Engineer: The target is an aspartyl-phosphate phosphatase Spo0E family protein from an Anaerolineae bacterium, possibly just one domain: MSETQGTISLKIARLEQQLKILSLQKQLSNNYPDHQAQLISKELTAQLQLQQMIEFRDKVYAPVNRQ

The starting antibody Fv is: VH: QVQLVESGGGVVQPGRSLRLSCAASGFTISGDDIHWVRQAPGKGLEWVAVMFNKEGMTDYVDSVKGRFTISRDNSKNTLYLQMNRLRAEDTAVYYCARDRYYSDDDDDDDDDYGMDVWGQGTTVTVSS VL: DIQMTQSPSSLSASVGDRVTITCRASQGIINDLGWYQQKPGKAPKRLIYAASNRASGVPSRFSGSGSGTEFTLTISSVQPEDFVTYYCLQYFADPYTFGGGTKVEIK

Predicted structure:
């Protein structure tokens, strides 16, 4: 029984929701280039974190040798 | 002013129960993740538990699973740690801490990650 | 569980010295690492989040670096109030884990 499995899934869902929100905020900031640049940076960081959290989940919960 | 205040610590015998409170002011406690961290006398910090904000999902360090339970009363803006079957090794100062994982109201909030606001701590002593 | 190995457990320094404290994670944690300062009898205070970002109000002499598994806290010129204990924390995956701590002592 892994409560950590549930919290990893929650963190992935939070990152996915964050990316949706950042995409919308970025669309609404076209007239504010400094603000839009900050949103683009946050989006890139969140995309990297999402990718690596998914890889971590797959490593922990799908331990078949894939390399 | 954002603040957390712990209370409910005391001296209890092994096997007894104690309930800690973590009262929040200046923010809504259900809007952030809230952690419990403890520190045994002369020792380092140990993460104990978390309650995640809206979903209310919880997780615990293995040594307290089945004995400790987090609950939250949103009407009192307070989070609780119910500690059952206390052991001598549970003796520590207990802190609650806010973890502002995400804020959709401020795109440039550099302080949202990690435990940013801590209470003063409440002392639990488990002794025969 | 992700284990954090913090070193050294203690060090001695004079005011003005450059101090370096390290943490190593037992597996990759990206940049989900924080540094905390704790004065005796007080709650910890966050210094650094996301491995390298100074928290609001933290003096510029504190800096963090690293990613993946190796992380460093640097105090560029130690001040009298800095002779206290420091902890790293990984918050990548539950259970969150602290390093064992580093006590910085006056020489």
């Amino acid at each position: 029984m892994s409560e950590t499995q549930g919290t990893i899934s929650l963190k992935i869902a939070r990152l996915e929701q964050q990316l949706k929100i950042l995409s919308l905020q970025k669309q609404l900031s076209n007239n504010y280039p400094d603000h839009q640049a900050q949103l683009i940076s946050k989006e890139l960081t969140a995309q990297l974190q999402l990718q690596q959290m998914i890889e971590f989940r797959d490593k922990v919960y799908a331990p078949v040798n894939r390399q | 002013q954002v603040q957390l205040v712990e209370s409910g610590g005391g001296v209890v015998q092994p096997g007894r129960s104690l309930r800690l409170s973590c009262a929040a002011s200046g923010f809504t406690i259900s809007g952030d993740d809230i952690h419990w961290v403890r520190q045994a006398p002369g020792k380092g910090l140990e993460w104990v538990a978390v309650m995640f904000n809206k979903e209310g999902m919880t997780d615990y360090v293995d040594s307290v699973k089945g004995r400790f339970t987090i609950s939250r009363d949103n009407s009192k803006n307070t989070l609780y740690l119910q500690m059952n079957r206390l052991r001598a090794e549970d003796t520590a100062v207990y802190y609650c801490a806010r973890d502002r994982y995400y804020s959709d109201d401020d795109d440039d909030d550099d302080d949202d990650y990690g435990m940013d606001v801590w209470g003063q701590g409440t002392t639990v002593t488990v002794s025969s | 569980d992700i284990q954090m190995t913090q070193s050294p457990s203690s060090l001695s320094a004079s005011v003005g010295d450059r101090v370096t404290i390290t943490c190593r994670a037992s597996q990759g944690i990206i940049n989900d690492l924080g540094w905390y300062q704790q004065k005796p009898g007080k709650a910890p205070k966050r210094l650094i989040y996301a491995a390298s970002n100074r928290a609001s109000g933290v003096p510029s002499r504190f800096s963090g670096s690293g990613s993946g598994t190796e992380f460093t806290l640097t105090i560029s010129s130690v001040q009298p109030e800095d002779f206290v204990t420091y902890y790293c924390l990984q918050y990548f995956a539950d259970p969150y884990t602290f390093g064992g701590g580093t006590k910085v002592e006056i020489k």

How does it sit?

Analyst: It lies against a largely helical surface. All structures here are computed, and each outcome is a prediction from a modeled interface, not a measurement. Numbering is sequential along each chain.

Heavy-chain D33, N53, E55 and Y101 gather around target R14, while heavy-chain F52 rests on target T7 and L10. Light-chain D94 and Y96 engage target K11. Light-chain I30 and N31 meet target Q49, and light-chain F92 covers target M53 and F56.

Engineer: What happens with heavy-chain Y to D at position 102 and light-chain D to N at position 94?

Analyst: Predicted affinity decreases. Y102 lies against target Q18, and D94 hydrogen-bonds to target T7 and forms a salt bridge with K11. The candidate has no reliable pose, so losing either the ring or the charge could be responsible.

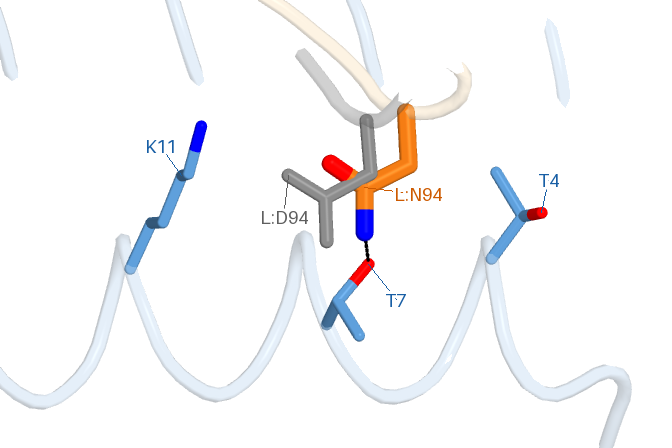
Light-chain D to N at position 94 near target T7 and K11, with the old side chain gray, the new one orange and target residues blue. Each close-up shows one of several predicted models, with close polar atoms joined by dashes; some don't hold up in repeat predictions, and the text doesn't count them.

Engineer: And heavy-chain F to D at position 52?

Analyst: It is expected to be a weaker binder. The CDR-H2 phenylalanine covers target T7 and L10. The new arrangement is uncertain, but a carboxylate probably makes a poor neighbor for leucine.

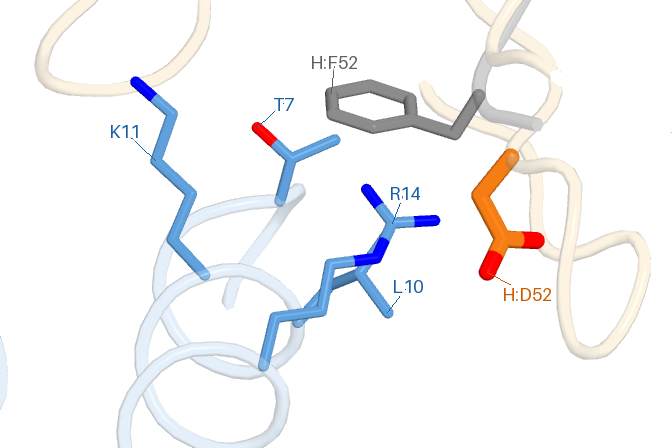
Heavy-chain F to D at position 52, near target T7 and L10.

Engineer: What about light-chain I to V at position 30?

Analyst: Predicted affinity increases, and this becomes the parent sequence. In CDR-L1, isoleucine touches target Q49 and Q52, whereas valine touches L48 and Q52. The shorter side chain may fit better against the leucine. Heavy-chain D59 also gains contact with target T4.

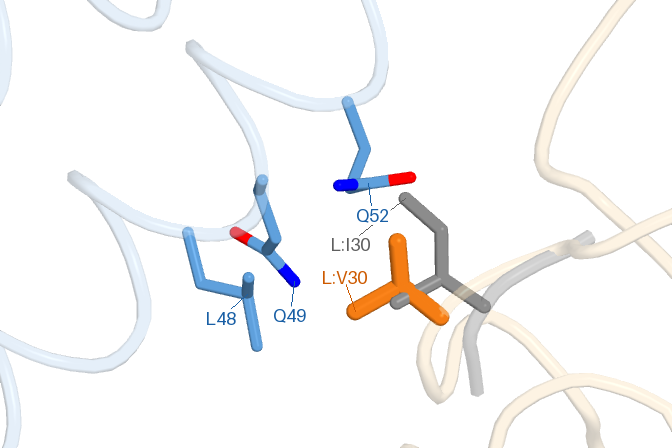
Light-chain I to V at position 30, near target L48, Q49 and Q52.

Engineer: How about heavy-chain D to Y at position 59, Y to F at 101 and D to A at 106?

Analyst: Predicted affinity is about the same, so the parent sequence stays. Position 59 leaves target T4 and the like-charged E3 for G6, T7 and L10. Position 101 shifts from target R14 to K11, and 106 loses a marginal contact with Q25. Heavy-chain N53 loses its hydrogen bond to target R14, so gains and losses may cancel.

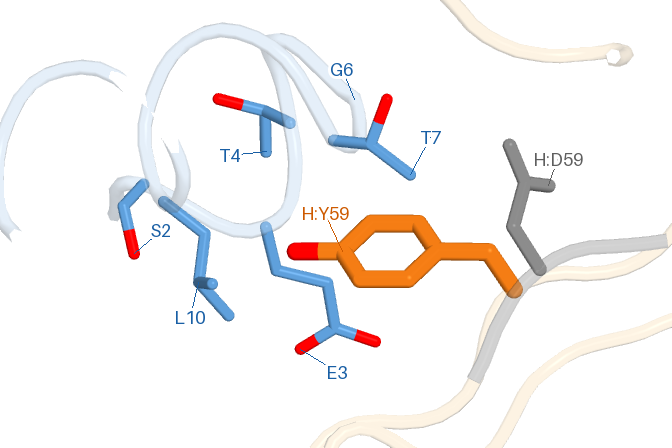
Heavy-chain D to Y at position 59, near target E3, T4, T7 and L10.

Engineer: Light-chain F to V at position 92?

Analyst: That is predicted to be tolerated, without improving on the parent sequence. Valine keeps the backbone hydrogen bond to target K11 but gives up packing against Q52, M53 and F56. This CDR-L3 position apparently does not require a ring.

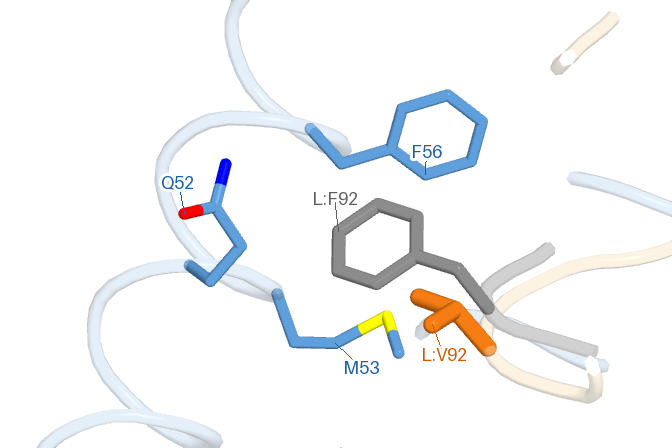
Light-chain F to V at position 92, near target Q52, M53 and F56.

Engineer: Suppose light-chain F to Y at position 92 comes with light-chain D to F at 94.

Analyst: That brings a large predicted loss, with no dependable pose. Tyrosine adds a hydroxyl near target M53 and F56, and phenylalanine cannot make the aspartate's hydrogen bond to target T7. Either could contribute.

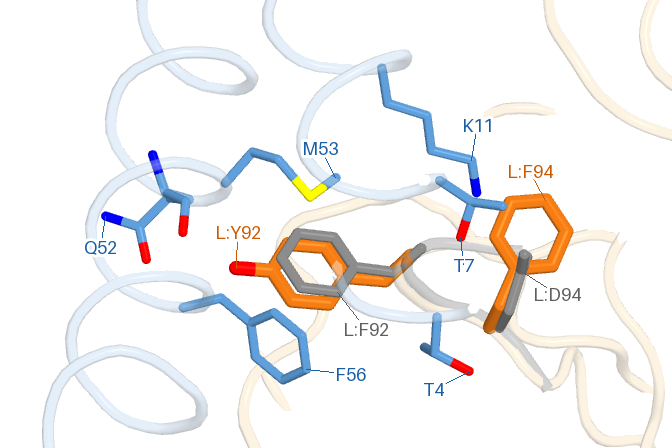
Light-chain F to Y at position 92 and D to F at 94, overlaid on the earlier pose near target T7, K11, M53 and F56.

Engineer: What does heavy-chain F to D at position 52 do now that light-chain V30 is present?

Analyst: Predicted affinity is again lower, and the placement is again unclear. Phenylalanine still covers target T7 and L10 in this parent sequence, so the same mismatch with a charge probably applies.

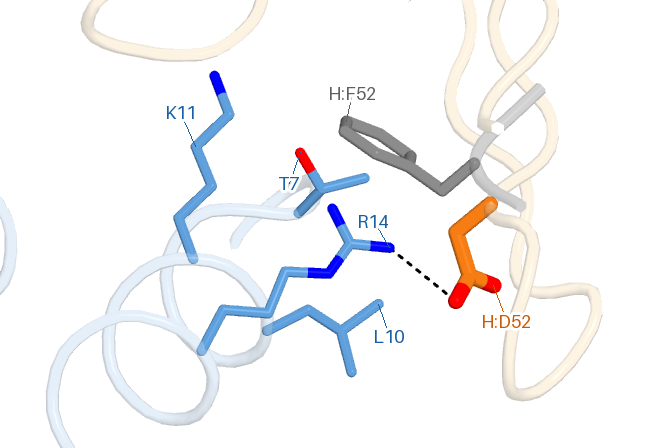
Heavy-chain F to D at position 52, beside target T7, L10 and R14.

Engineer: And heavy-chain F to L at position 52, K to R at 54 and Y to P at 101?

Analyst: Predicted affinity holds roughly level, and the parent sequence remains. Leucine preserves the packing on target T7 and L10, suggesting that nonpolar character matters more than aromaticity. Proline, like tyrosine, meets target R14. Neither residue at 54 makes lasting contact.

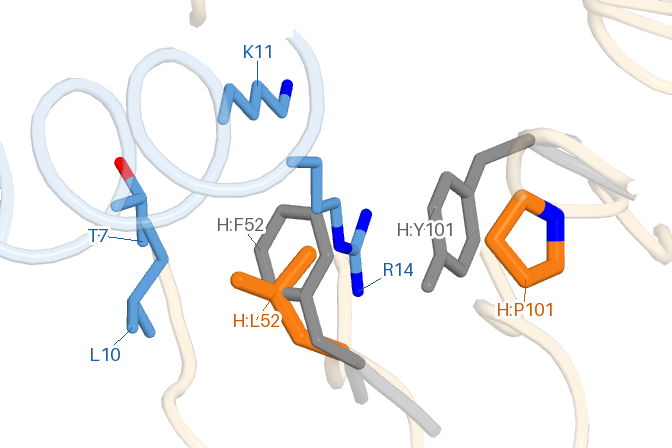
Heavy-chain F to L at position 52 and Y to P at 101, near target T7, L10 and R14.

Engineer: How does a candidate fare with heavy-chain E to T at position 55, heavy-chain Y to R at 101 and light-chain N to I at 31?

Analyst: Together they are predicted to be damaging. Position 55 loosens its contact with target L10. Position 101 leaves target R14, perhaps through charge repulsion, and only grazes L15 and Q49. Position 31 trades a hydrogen bond to target Q49 for packing on T45. Their effects cannot be separated.

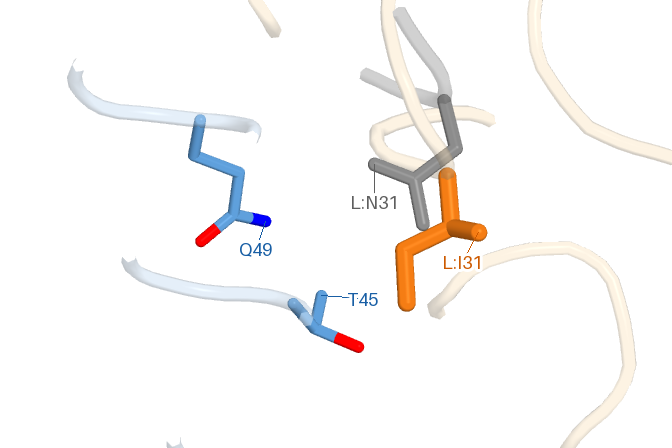
Light-chain N to I at position 31, near target T45 and Q49.

Engineer: What of heavy-chain D to N at position 33, heavy-chain D to W at 108 and light-chain N to F at 31?

Analyst: Predicted affinity decreases. In the parent sequence, D33 forms a salt bridge with target R14, D108 has a backbone hydrogen bond with K42, and N31 hydrogen-bonds to Q49. Lost charge or added bulk could matter, but no trustworthy pose shows which.

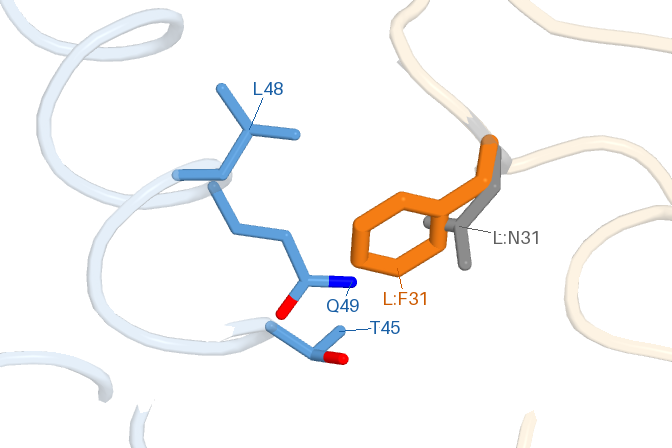
Light-chain N to F at position 31, overlaid on the earlier pose near target T45, L48 and Q49.

Engineer: Heavy-chain D to H at position 59, alone?

Analyst: It gives a predicted loss and an uncertain pose. Aspartate hydrogen-bonds to target T4, despite sitting near the acidic E3. The earlier candidate with tyrosine also gives up that bond yet holds level, so contacts do not readily explain this result.

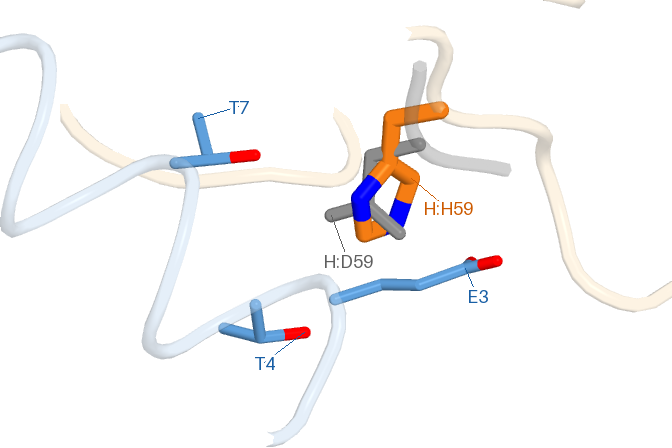
Heavy-chain D to H at position 59, near target E3, T4 and T7.

Engineer: And heavy-chain D to E at position 106?

Analyst: Predicted affinity is essentially unchanged, so the parent sequence stands. Aspartate only brushes target Q25, and glutamate finds no steady partner. This CDR-H3 position seems peripheral.

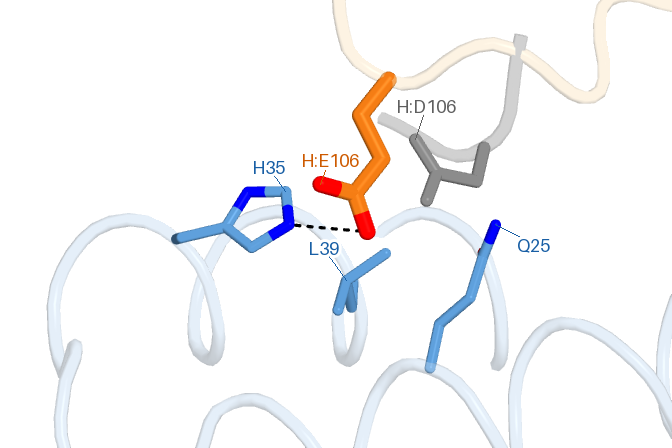
Heavy-chain D to E at position 106, near target Q25, H35 and L39.

Engineer: What about light-chain F to N at position 92?

Analyst: Predicted affinity is far lower, and no pose is reliable. Phenylalanine lies against target Q52, M53 and F56. Since valine is tolerated without that packing, the likelier problem is a polar amide beside a mostly hydrophobic patch.

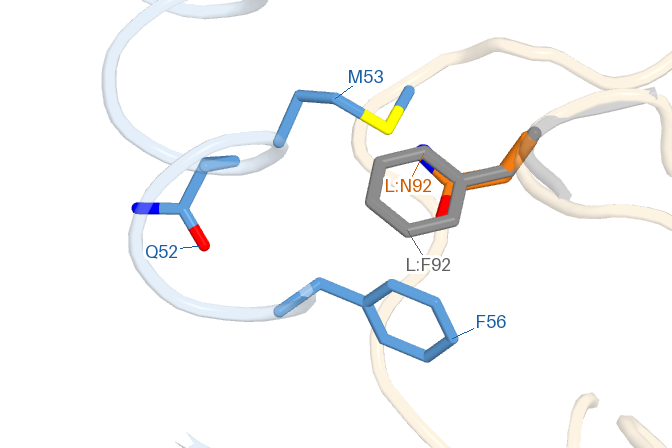
Light-chain F to N at position 92, overlaid on the earlier pose near target Q52, M53 and F56.

Engineer: Light-chain A to G at position 93?

Analyst: This candidate is expected to be a weaker binder. Alanine rests against target F56, while glycine only skims K11. Removing the methyl may both cost packing and loosen the loop. Heavy-chain D59 also loses contact with target T4.

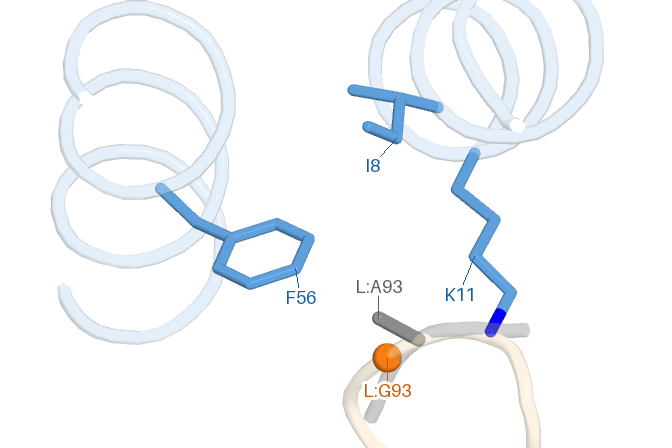
Light-chain A to G at position 93, near target K11 and F56.

Engineer: And light-chain A to S at position 93 with D to R at 94?

Analyst: Predicted affinity decreases sharply, leaving the pose unresolved. Serine makes the contact with target F56 more polar. Arginine replaces target T7's hydrogen-bond partner and puts positive charge near K11. Both are plausible causes.

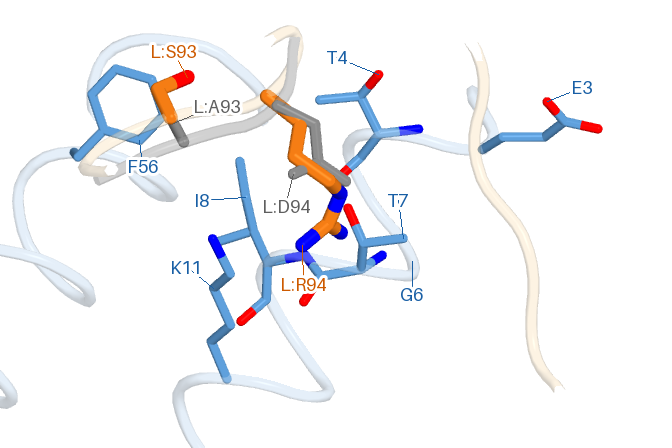
Light-chain A to S at position 93 and D to R at 94, overlaid on the earlier pose near target T7, K11 and F56.

Engineer: What follows from heavy-chain F to L at position 52 with light-chain F to M at 92?

Analyst: A predicted gain, making this the parent sequence. Leucine retains target T7 and L10. Methionine keeps Q52, M53 and F56, though the backbone hydrogen bond to K11 goes. Light-chain I29 and D32 gain contacts with target Q49. More flexible nonpolar side chains may let the Fv settle better, but neither change is isolated.

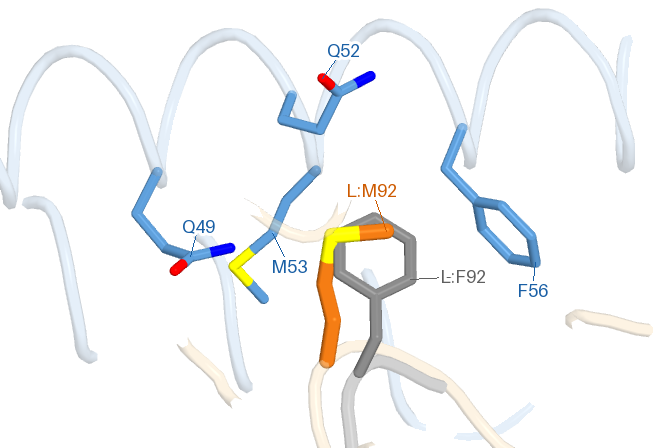
Light-chain F to M at position 92, near target Q49, Q52, M53 and F56.

Engineer: How about heavy-chain N to D at position 53, heavy-chain D to F at 111 and light-chain R to L at 54?

Analyst: Predicted affinity is higher, and all three enter the parent sequence. Position 53 turns a hydrogen bond with target R14 into a salt bridge. Position 111, previously without steady contact, now packs against target Q18 and L22. Light-chain 54 stays off the interface. Heavy-chain D109 also picks up target H35 and L39. Charge pairing and added nonpolar contact may both help.

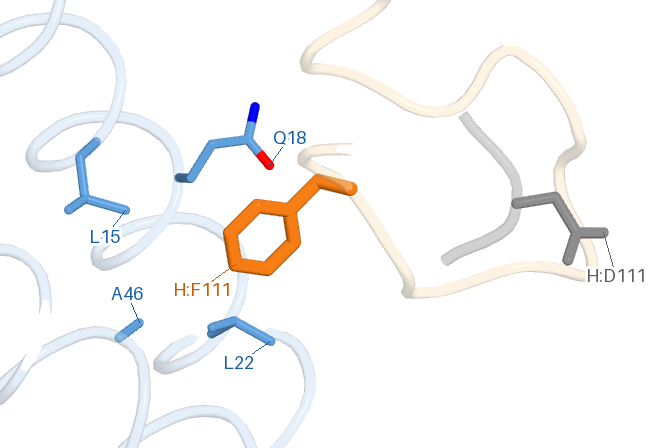
Heavy-chain D to F at position 111 near target Q18 and L22, with the old binder overlaid on the new pose.

Engineer: And heavy-chain D to L at position 109 with light-chain D to N at 94?

Analyst: Predicted affinity is much lower. Position 109 gives up target H35, L39 and a salt bridge with K42, moving to L22 and Q25, while heavy-chain F111 loses L22. N94 hydrogen-bonds to target T7 and K11 but cannot keep the salt bridge. Heavy-chain D110 takes up target K42, apparently without compensating. Either change could drive the loss.

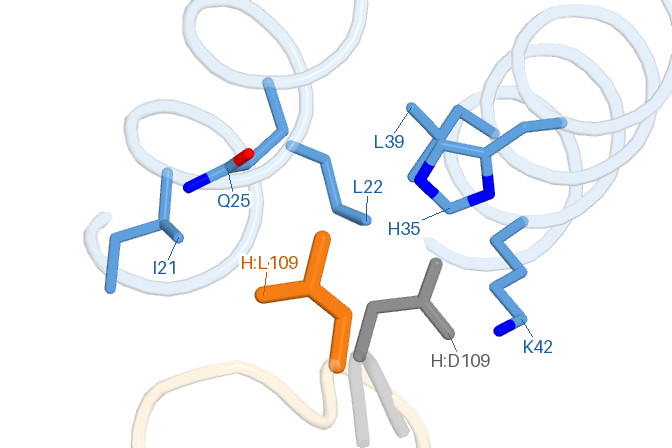
Heavy-chain D to L at position 109, near target L22, Q25, H35, L39 and K42.

Engineer: Which design is best overall?

Analyst: The one carrying heavy-chain L52, D53 and F111 with light-chain V30, L54 and M92. It has a confidently modeled interface and much higher predicted affinity than the start: VH: QVQLVESGGGVVQPGRSLRLSCAASGFTISGDDIHWVRQAPGKGLEWVAVMLDKEGMTDYVDSVKGRFTISRDNSKNTLYLQMNRLRAEDTAVYYCARDRYYSDDDDDDDFDYGMDVWGQGTTVTVSS VL: DIQMTQSPSSLSASVGDRVTITCRASQGIVNDLGWYQQKPGKAPKRLIYAASNLASGVPSRFSGSGSGTEFTLTISSVQPEDFVTYYCLQYMADPYTFGGGTKVEIK

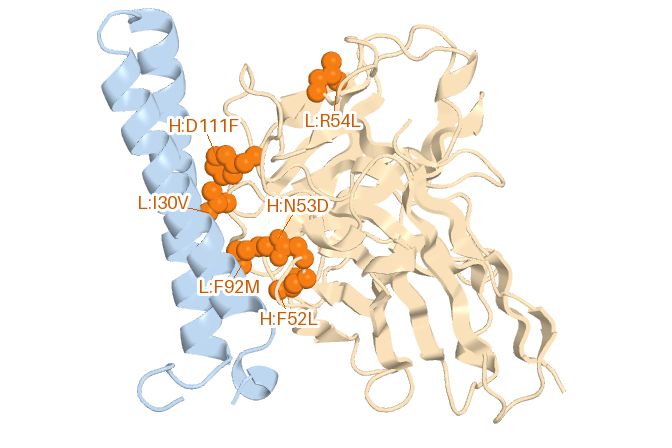
The final complex, with the target pale blue, the binder pale orange and side chains differing from the start as orange spheres.

Engineer: What does this target want from a binder?

Analyst: The predictions favor acidic side chains facing its basic residues: heavy-chain D33 and D53 at target R14, heavy-chain D109 at K42, and light-chain D94 at K11. That evidence comes from combined changes, so individual contributions remain uncertain.

They also favor nonpolar packing: heavy-chain L52 on target T7 and L10, heavy-chain F111 on Q18 and L22, light-chain V30 on L48 and Q52, and light-chain M92 and A93 around F56. Light-chain I29, N31 and D32 supply hydrogen bonds to target Q49.

The clearest things to avoid are aspartate at heavy-chain 52, histidine at heavy-chain 59, asparagine at light-chain 92 and glycine at light-chain 93. Every candidate replacing light-chain D94 or N31 also has lower predicted affinity, so keeping both is the cautious choice.